The target was ribonuclease VapC from Acidobacteriota, possibly a single domain of it: MILPDVNILLYAHDENSEFHAVASAWLKSVLSTEQVFFSWHTITGFLRIITNHRVSANPLTIVQAVEIVESWLEPDNSHLISLEKKNWPLFSAMLTDGQASGNLVMDAHLAAMAASSGAILASTDRDFLRFSGIKVINPIKDVN

The starting binder was a nanobody, numbered sequentially along its chain rather than by an antibody scheme: EVQLVESGGGLVQAGGSLRLSCVASGITIYSNIFAWYRQPPGNERDWVATILKGATFYADSVKGRFTVSRDNAKNTLYLQMNSLEPEDTATYYCWDLDDEIWGQGTLVTVSS

Folding the sequences together gives this model.
């Protein structure tokens, strides 16, 4: 079970990135072989960023970006998940034990989603090392 | 309220190095996307680099010479500029995508 962070998804769809080939091949592989989980926050983050001309040299149109997200969600092994009120103790523990204030609160949220679903979190962000009880992989560095 | 304050600009010789800082005050929203832009004298602002959760993206003109990084605990964005050239002379701005705000800018002058 895999929970991709937005940064891997952006690399997989940014043809100008030096990591595009590795991230694209990895994402295609996990979508065909794994149970893959997406959060609403990750999907909306992807759509906002990949279509923004101020953060990319070659932004996608919203129609193109929607088609990409549809391709992620179409397979039966793809799941769209969120935290429920009953998960508040887990999320609050991620916040306090991980010392995740300010900008790190969203990382704690994603960590709590990984922990609650039992998924491996896939990210290039080293800040996830602060959270215990989750497994994190870096598809860019872990590819040899 | 969110405010961005750049610092670290100044006069430097060609081939030199400089590190810019951008301190964000206030509460930033969850995607934490920051960018550096630069405005050469008499020209429009040009995109330099973007950082998002450990992912970094660079304009071709600065790849291999500039490095963007951040310290999330301090709400601080950095731009390490190496092998500076006179063409790098500009006012450098940080941009917070989530709040759609600019800093006031910091001037970098590279002399030959």
């Amino acid at each position: 079970m895999i929970l991709p962070d937005v940064n891997i998804l952006l690399y997989a769809h940014d043809e100008n990135s030096e990591f595009h080939a590795v991230a694209s091949a990895w994402l295609k592989s996990v979508l065909s072989t794994e149970q893959v989980f997406f959060s609403w926050h990750t999907i909306t983050g992807f759509l906002r960023i990949i279509t923004n001309h101020r953060v990319s040299a070659n932004p996608l149109t919203i129609v193109q970006a929607v088609e990409i997200v549809e391709s992620w969600l179409e397979p039966d092994n793809s799941h769209l998940i969120s935290l429920e009120k009953k998960n508040w103790p887990l999320f609050s523990a991620m916040l306090t034990d991980g010392q995740a204030s300010g900008n790190l609160v969203m990382d704690a949220h994603l960590a709590a989603m990984a922990a609650s679903s039992g998924a491996i979190l896939a990210s290039t962000d080293r800040d996830f090392l602060r959270f215990s009880g989750i497994k994190v992989i870096n598809p860019i560095k872990d590819v040899n | 309220e969110v405010q961005l304050v750049e610092s670290g600009g100044g006069l430097v010789q060609a081939g030199g190095s400089l590190r810019l800082s951008c301190v964000a005050s206030g509460i930033t929203i969850y995607s934490n996307i920051f960018a550096w832009y630069r405005q050469p004298p008499g020209n429009e602002r040009d995109w330099v680099a973007t950082i998002l959760k450990g992912a970094t993206f660079y304009a071709d003109s600065v790849k291999g010479r500039f490095t963007v990084s951040r310290d999330n605990a301090k709400n601080t964005l950095y731009l390490q500029m190496n092998s500076l050239e006179p063409e790098d002379t500009a006012t450098y701005y940080c941009w917070d995508l989530d709040d759609e705000i600019w800093g006031q800018g910091t001037l970098v002058t590279v002399s030959s």

All structures and outcomes described here are a model's predictions, and none was measured in an experiment.

## Round 1: G54L

The first substitution, G54L in the binder's CDR2 loop, was computed to be unfavorable. The model could not place the nanobody reliably on the target with either glycine or leucine here, so there were no contacts to explain the result. The starting design remained the parent sequence.

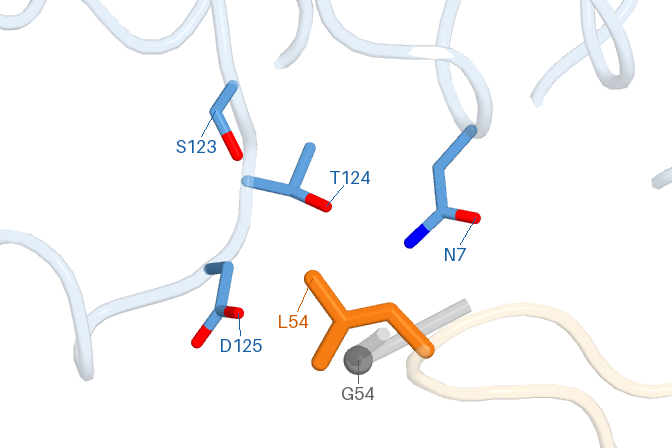
G54L near target N7, S123, T124 and D125, with the old residue in gray, the new side chain in orange and target residues in blue. The close-ups each come from a single predicted structure, whose polar contacts are dashed; only those that persist from model to model count as bonds in the text.

## Round 2: D99S

With D99S in CDR3, predicted affinity was higher, and the variant became the parent sequence. The nanobody now had a modelled position on the target, yet its S99 made no consistent contact there. Removing a negative charge may have altered the loop's shape or the binder's electrostatics, but direct contacts did not account for the gain.

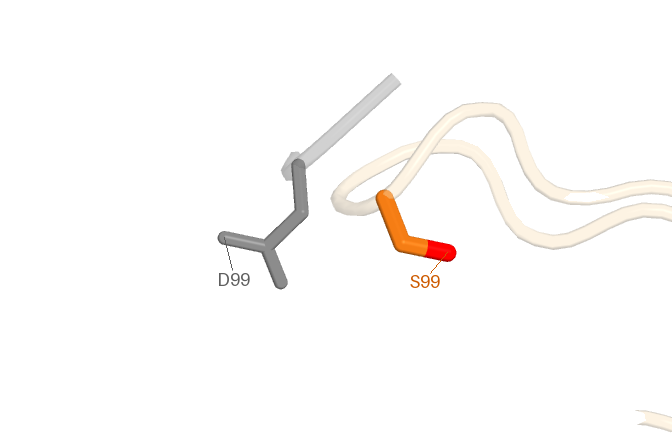
D99S in the binder, with no target residue near enough to be drawn.

## Round 3: L52M

L52M in CDR2 was expected to help and was carried forward. The leucine had rested against target L10 and I49, two nonpolar helix residues, and methionine kept both partners. The differences lay nearby: binder Y30 gained a hydrogen bond and packing with target D127, while binder K53 exchanged a salt bridge to target D5 for one to D125. Methionine is unbranched and more flexible than leucine, so it may have covered the same patch while letting its neighbors settle more favorably.

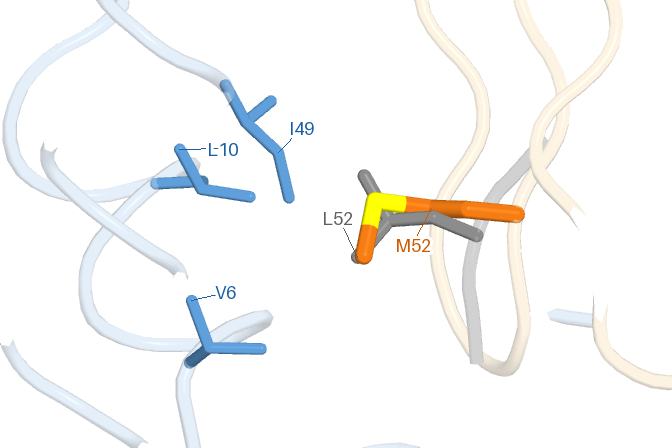
L52M beside target V6, L10 and I49.

## Round 4: F57T

F57T in CDR2 made the nanobody far less likely to bind, by the model, and was discarded. The phenylalanine had lain across target L10, Y11 and D14, whereas the threonine variant had no dependable binding arrangement. A short, polar side chain probably could not replace the broad surface that the aromatic ring offered to this patch.

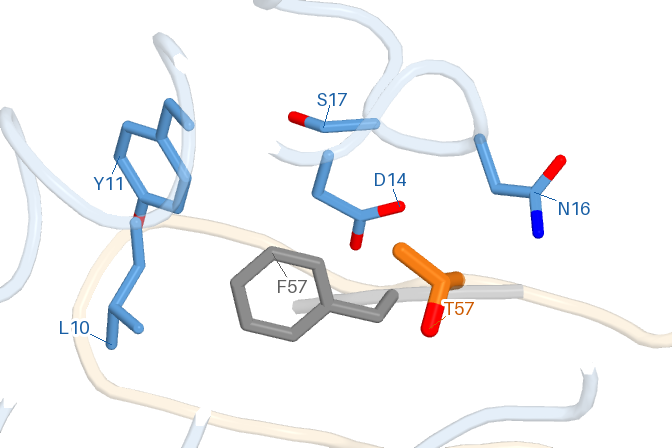
F57T with target L10, Y11, D14, N16 and S17.

## Round 5: L97I

Predicted affinity was essentially unchanged by L97I in CDR3, so the parent sequence kept its leucine. That leucine packed against target R48, while isoleucine only grazed target R48, N52 and V55. The two side chains have the same size but branch differently, and the result suggested that close packing here contributed little.

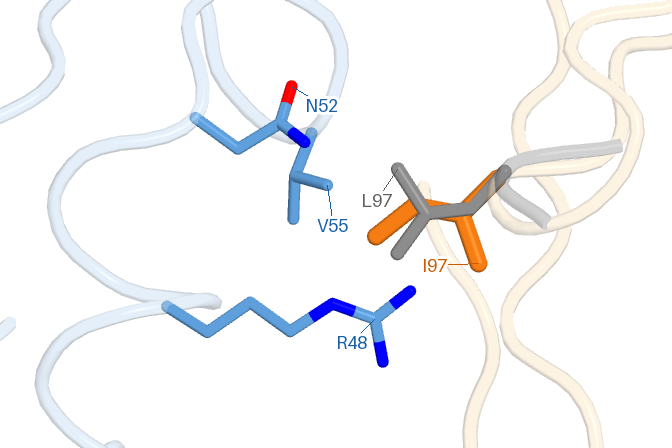
L97I near target R48, N52 and V55.

## Round 6: T50W

T50W in CDR2 was computed to be strongly unfavorable and was not kept. The threonine had packed against target V55 and hydrogen-bonded to its backbone. With tryptophan, the model no longer found a convincing complex. The large, rigid indole ring may have left too little room for the target loop carrying V55.

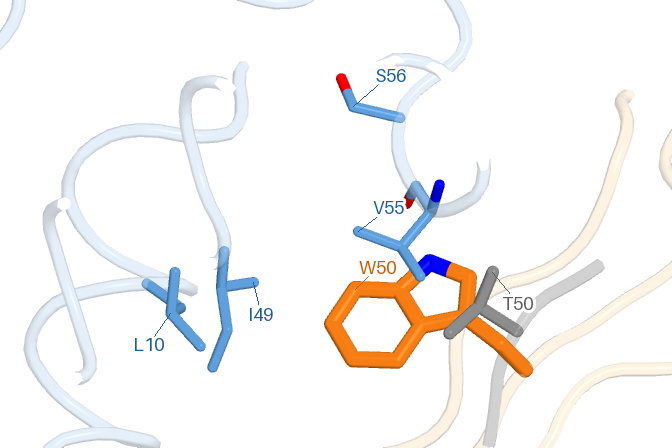
T50W with target L10, I49, V55 and S56.

## Round 7: A35E

A35E in CDR1 was expected to hurt, and alanine stayed. The alanine had made glancing contact with target R54. Although glutamate can pair with arginine, this one formed no lasting target contact. Binder T50 also lost both its interactions with target V55, and binder Y30 lost its packing on target D127. The larger residue probably disturbed the local fit, and an opposite charge nearby was not enough to produce a salt bridge.

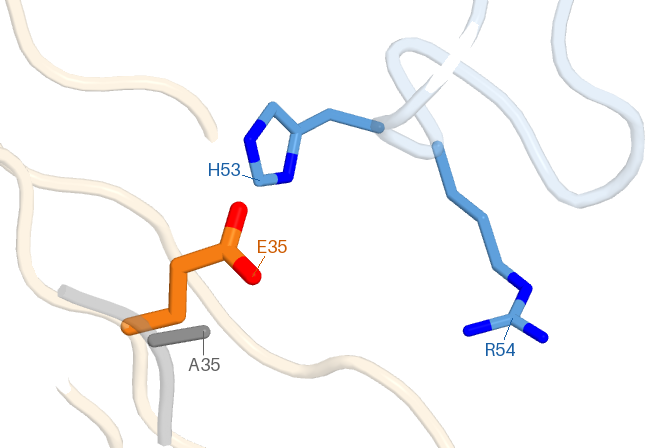
A35E beside target H53 and R54.

## Round 8: G54K

Predicted affinity was much lower with G54K in CDR2, which was dropped. In the parent sequence, the backbone of binder G54 hydrogen-bonded to target T124, but the lysine variant could not be placed with confidence. Glycine permits close approaches and backbone angles that other residues resist. Either property could explain this result, and both were consistent with the leucine in round 1.

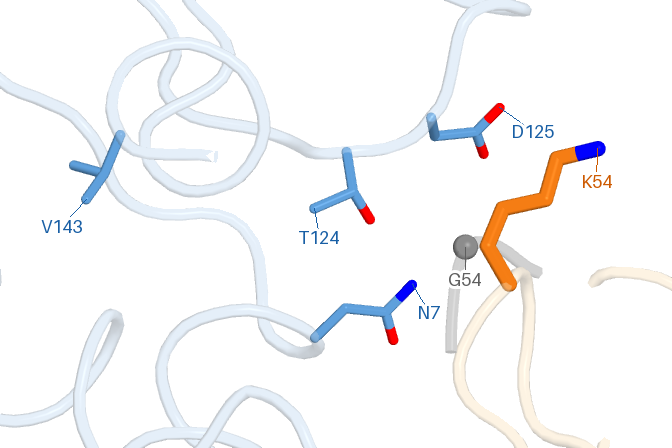
G54K with target N7, T124, D125 and V143.

## Round 9: S31G

S31G in CDR1 made binding more likely, by the model, and joined the parent sequence. Serine had hydrogen-bonded to target N103 and packed against it, whereas glycine only brushed it. The contacts alone therefore did not explain the improvement. Glycine may have relaxed the loop, and a hydrogen bond can be worth little when its partners could bond to water instead.

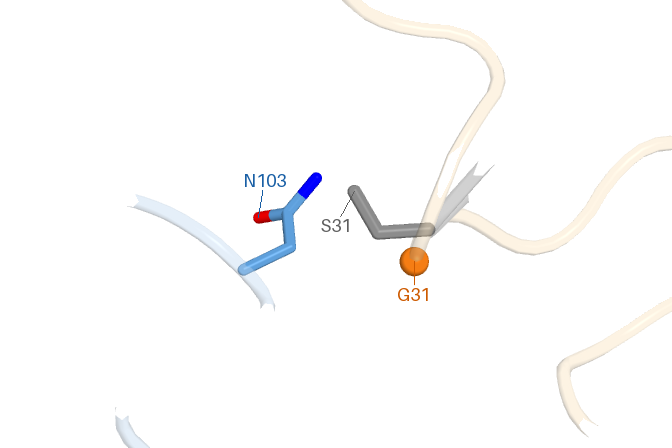
S31G next to target N103.

## Round 10: T56P

T56P in CDR2 was expected to hurt badly and was set aside. The backbone of binder T56 had formed a hydrogen bond with target Y11, and with proline no reliable complex emerged. Threonine may have supported a local backbone shape that proline, with its constrained ring and missing amide hydrogen, could not reproduce.

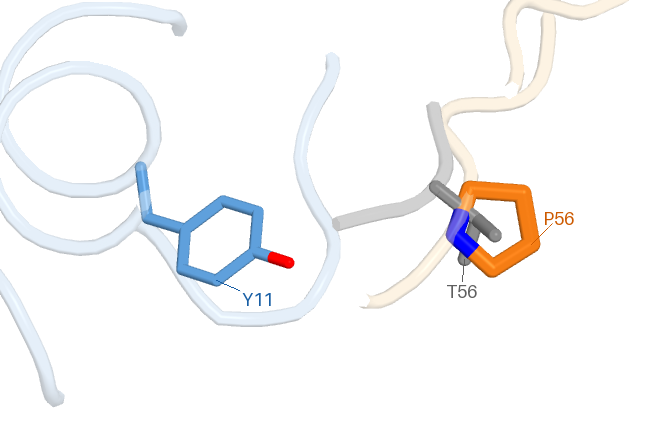
T56P next to target Y11.

## Round 11: T56L

T56L, at the same position, was computed to be highly unfavorable, so threonine remained. Leucine preserved the backbone hydrogen bond to target Y11, but binder K53 lost its salt bridges to target D125 and D127, along with its packing on D125. Keeping the bond to Y11 was thus not sufficient. Together, the two substitutions suggested that threonine helped hold CDR2 in a shape that presented K53 to the target's acidic residues.

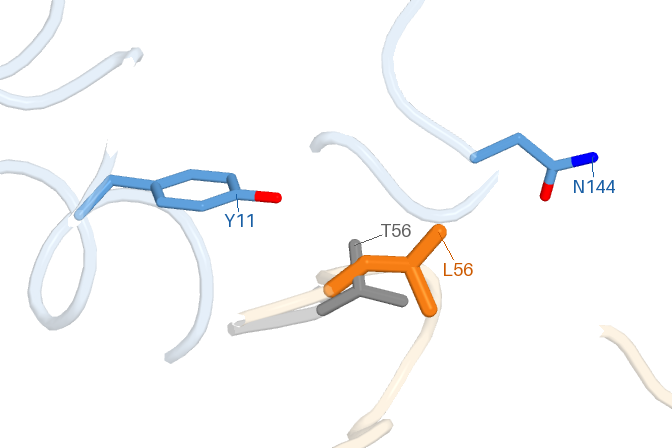
T56L with target Y11 and N144.

## Round 12: I29V/T50M

The pair I29V/T50M, in CDR1 and CDR2 respectively, raised predicted affinity, and both substitutions entered the parent sequence. Binder position 29 had no persistent target contact before or after. At position 50, methionine gave up threonine's hydrogen bond to the backbone of target V55 but still packed against that residue. Elsewhere, binder T28 gained a hydrogen bond to target N103, binder Y37 gained one to the backbone of target H53, and binder M52 added packing on target N7.

A flexible, nonpolar methionine may have fitted beside the valine where the tryptophan of round 6 could not. Neither substitution was tried alone, however, so the gain could not be assigned to either.

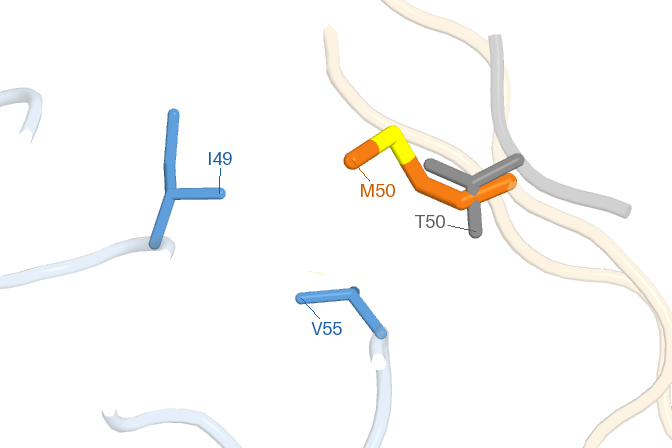
T50M with target I49 and V55.

## Round 13: G54F

By the model, G54F in CDR2 left the nanobody much less likely to bind, and it was rejected. Glycine had still made its backbone hydrogen bond to target T124, while the phenylalanine variant had no trustworthy placement. Aliphatic, charged and aromatic replacements had now all fared worse, which pointed to a need for glycine's small size or backbone freedom.

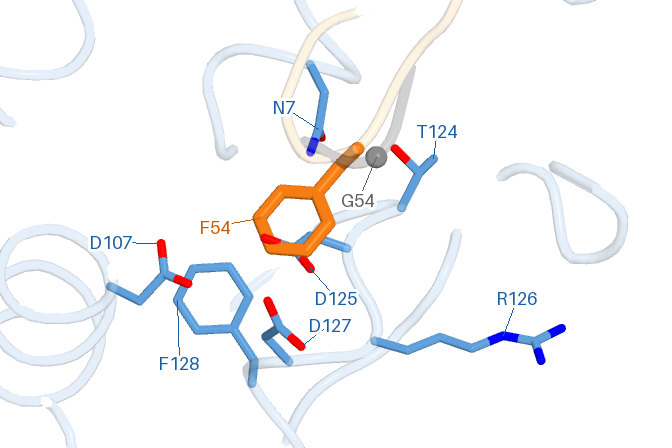
G54F laid onto the parent sequence's pose, with target residues including N7, D107, T124, D125 and D127.

## Round 14: T28N

T28N in CDR1 was computed to be roughly neutral, and the parent sequence stayed as it was. Threonine's hydrogen bond to target N103 gave way to a marginal contact from asparagine. As in round 9, a hydrogen bond to this target residue appeared to be dispensable.

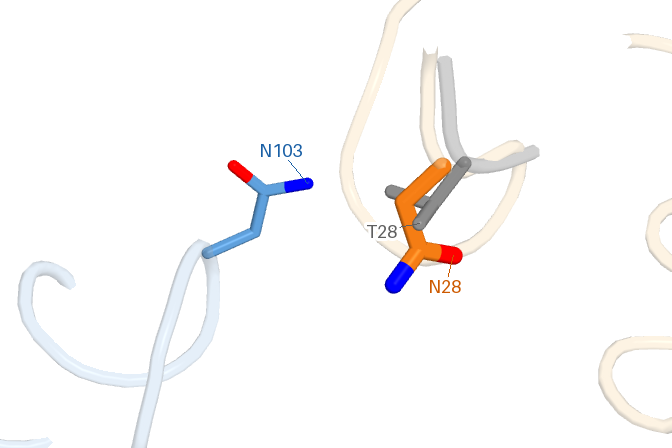
T28N next to target N103.

## Round 15: A35P

Predicted affinity was lower with A35P in CDR1, so it was not adopted. Alanine had lightly touched target R54 and V55, and proline packed more fully against V55. Binder L97 also gained packing on target V55, and binder E100 formed a salt bridge with target R54. In exchange, packing was lost between binder W95 and target V55, binder W102 and target R54, and binder M52 and target N7. Those lost contacts may have been worth more than the new ones, or proline may have strained the backbone.

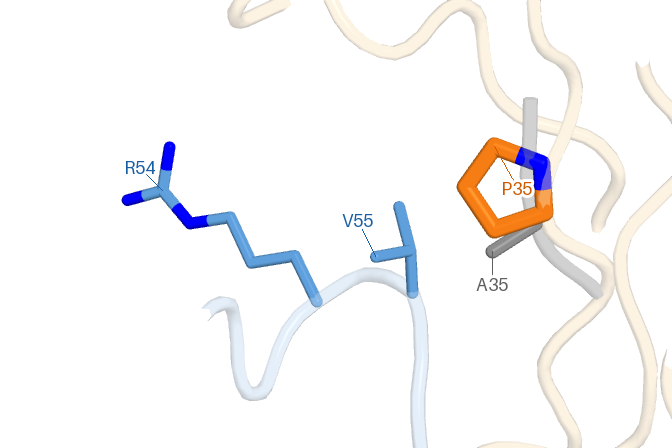
A35P beside target R54 and V55.

## Round 16: K53R/W95S

K53R/W95S, in CDR2 and CDR3 respectively, was expected to hurt greatly, and neither substitution was kept. Binder K53 had formed salt bridges with target D107, D125 and D127. Arginine retained the first two and the backbone hydrogen bond to target N7, but no longer engaged D127. Binder W95 had packed against target R54 and V55, whereas serine offered only a hydrogen bond to R54.

Hydrogen bonds to target N103 also shifted from binder T28 and Y30 to G31 and N32. Binder Y37 lost its bond to the backbone of target H53, and binder W47 gained packing on target R54. Poorer charge pairing, the missing aromatic surface or both could have caused the decline, since the substitutions were only tried together.

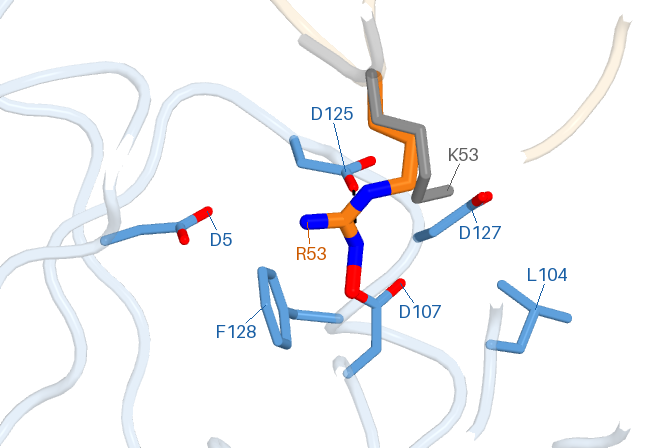
K53R among target D5, L104, D107, D125, D127 and F128.

## The final design and what the target favors

The best design was the parent sequence from round 12. It carried I29V/S31G/T50M/L52M/D99S and was far more likely to bind than the starting nanobody, by the model, although its interface was predicted with only moderate confidence.

Final sequence: EVQLVESGGGLVQAGGSLRLSCVASGITVYGNIFAWYRQPPGNERDWVAMIMKGATFYADSVKGRFTVSRDNAKNTLYLQMNSLEPEDTATYYCWDLDSEIWGQGTLVTVSS

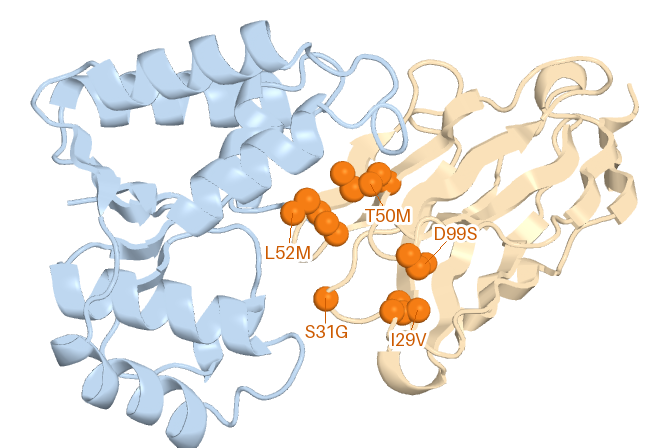
The whole final complex, with the target in pale blue, the binder in pale orange and side chains that differ from the start as orange spheres.

The predictions favored an interface centered on the binder's CDR2. Target L10, Y11 and I49 were best covered by an aromatic residue at binder position 57 and a flexible, nonpolar methionine at 52. The target's acidic cluster of D107, D125 and D127 was met by lysine at binder position 53, with binder Y30 also engaging D127. Glycine at binder position 54 and threonine at 56 made backbone hydrogen bonds to the target and probably maintained the loop's shape.

Around target R54 and V55, the favored design used the aromatic binder residues Y37, W47, W95 and W102, a small alanine at 35, and methionine at 50, which was tried only alongside valine at 29. Glycine at binder position 31 and serine at 99 were preferred despite making little or no contact, while positions 28 and 97 tolerated conservative substitutions.

The predictions argued against adding a side chain at binder position 54, putting proline or leucine at 56, trading the ring at 57 for a small polar residue, placing tryptophan at 50, putting glutamate or proline at 35, or combining arginine at 53 with serine at 95.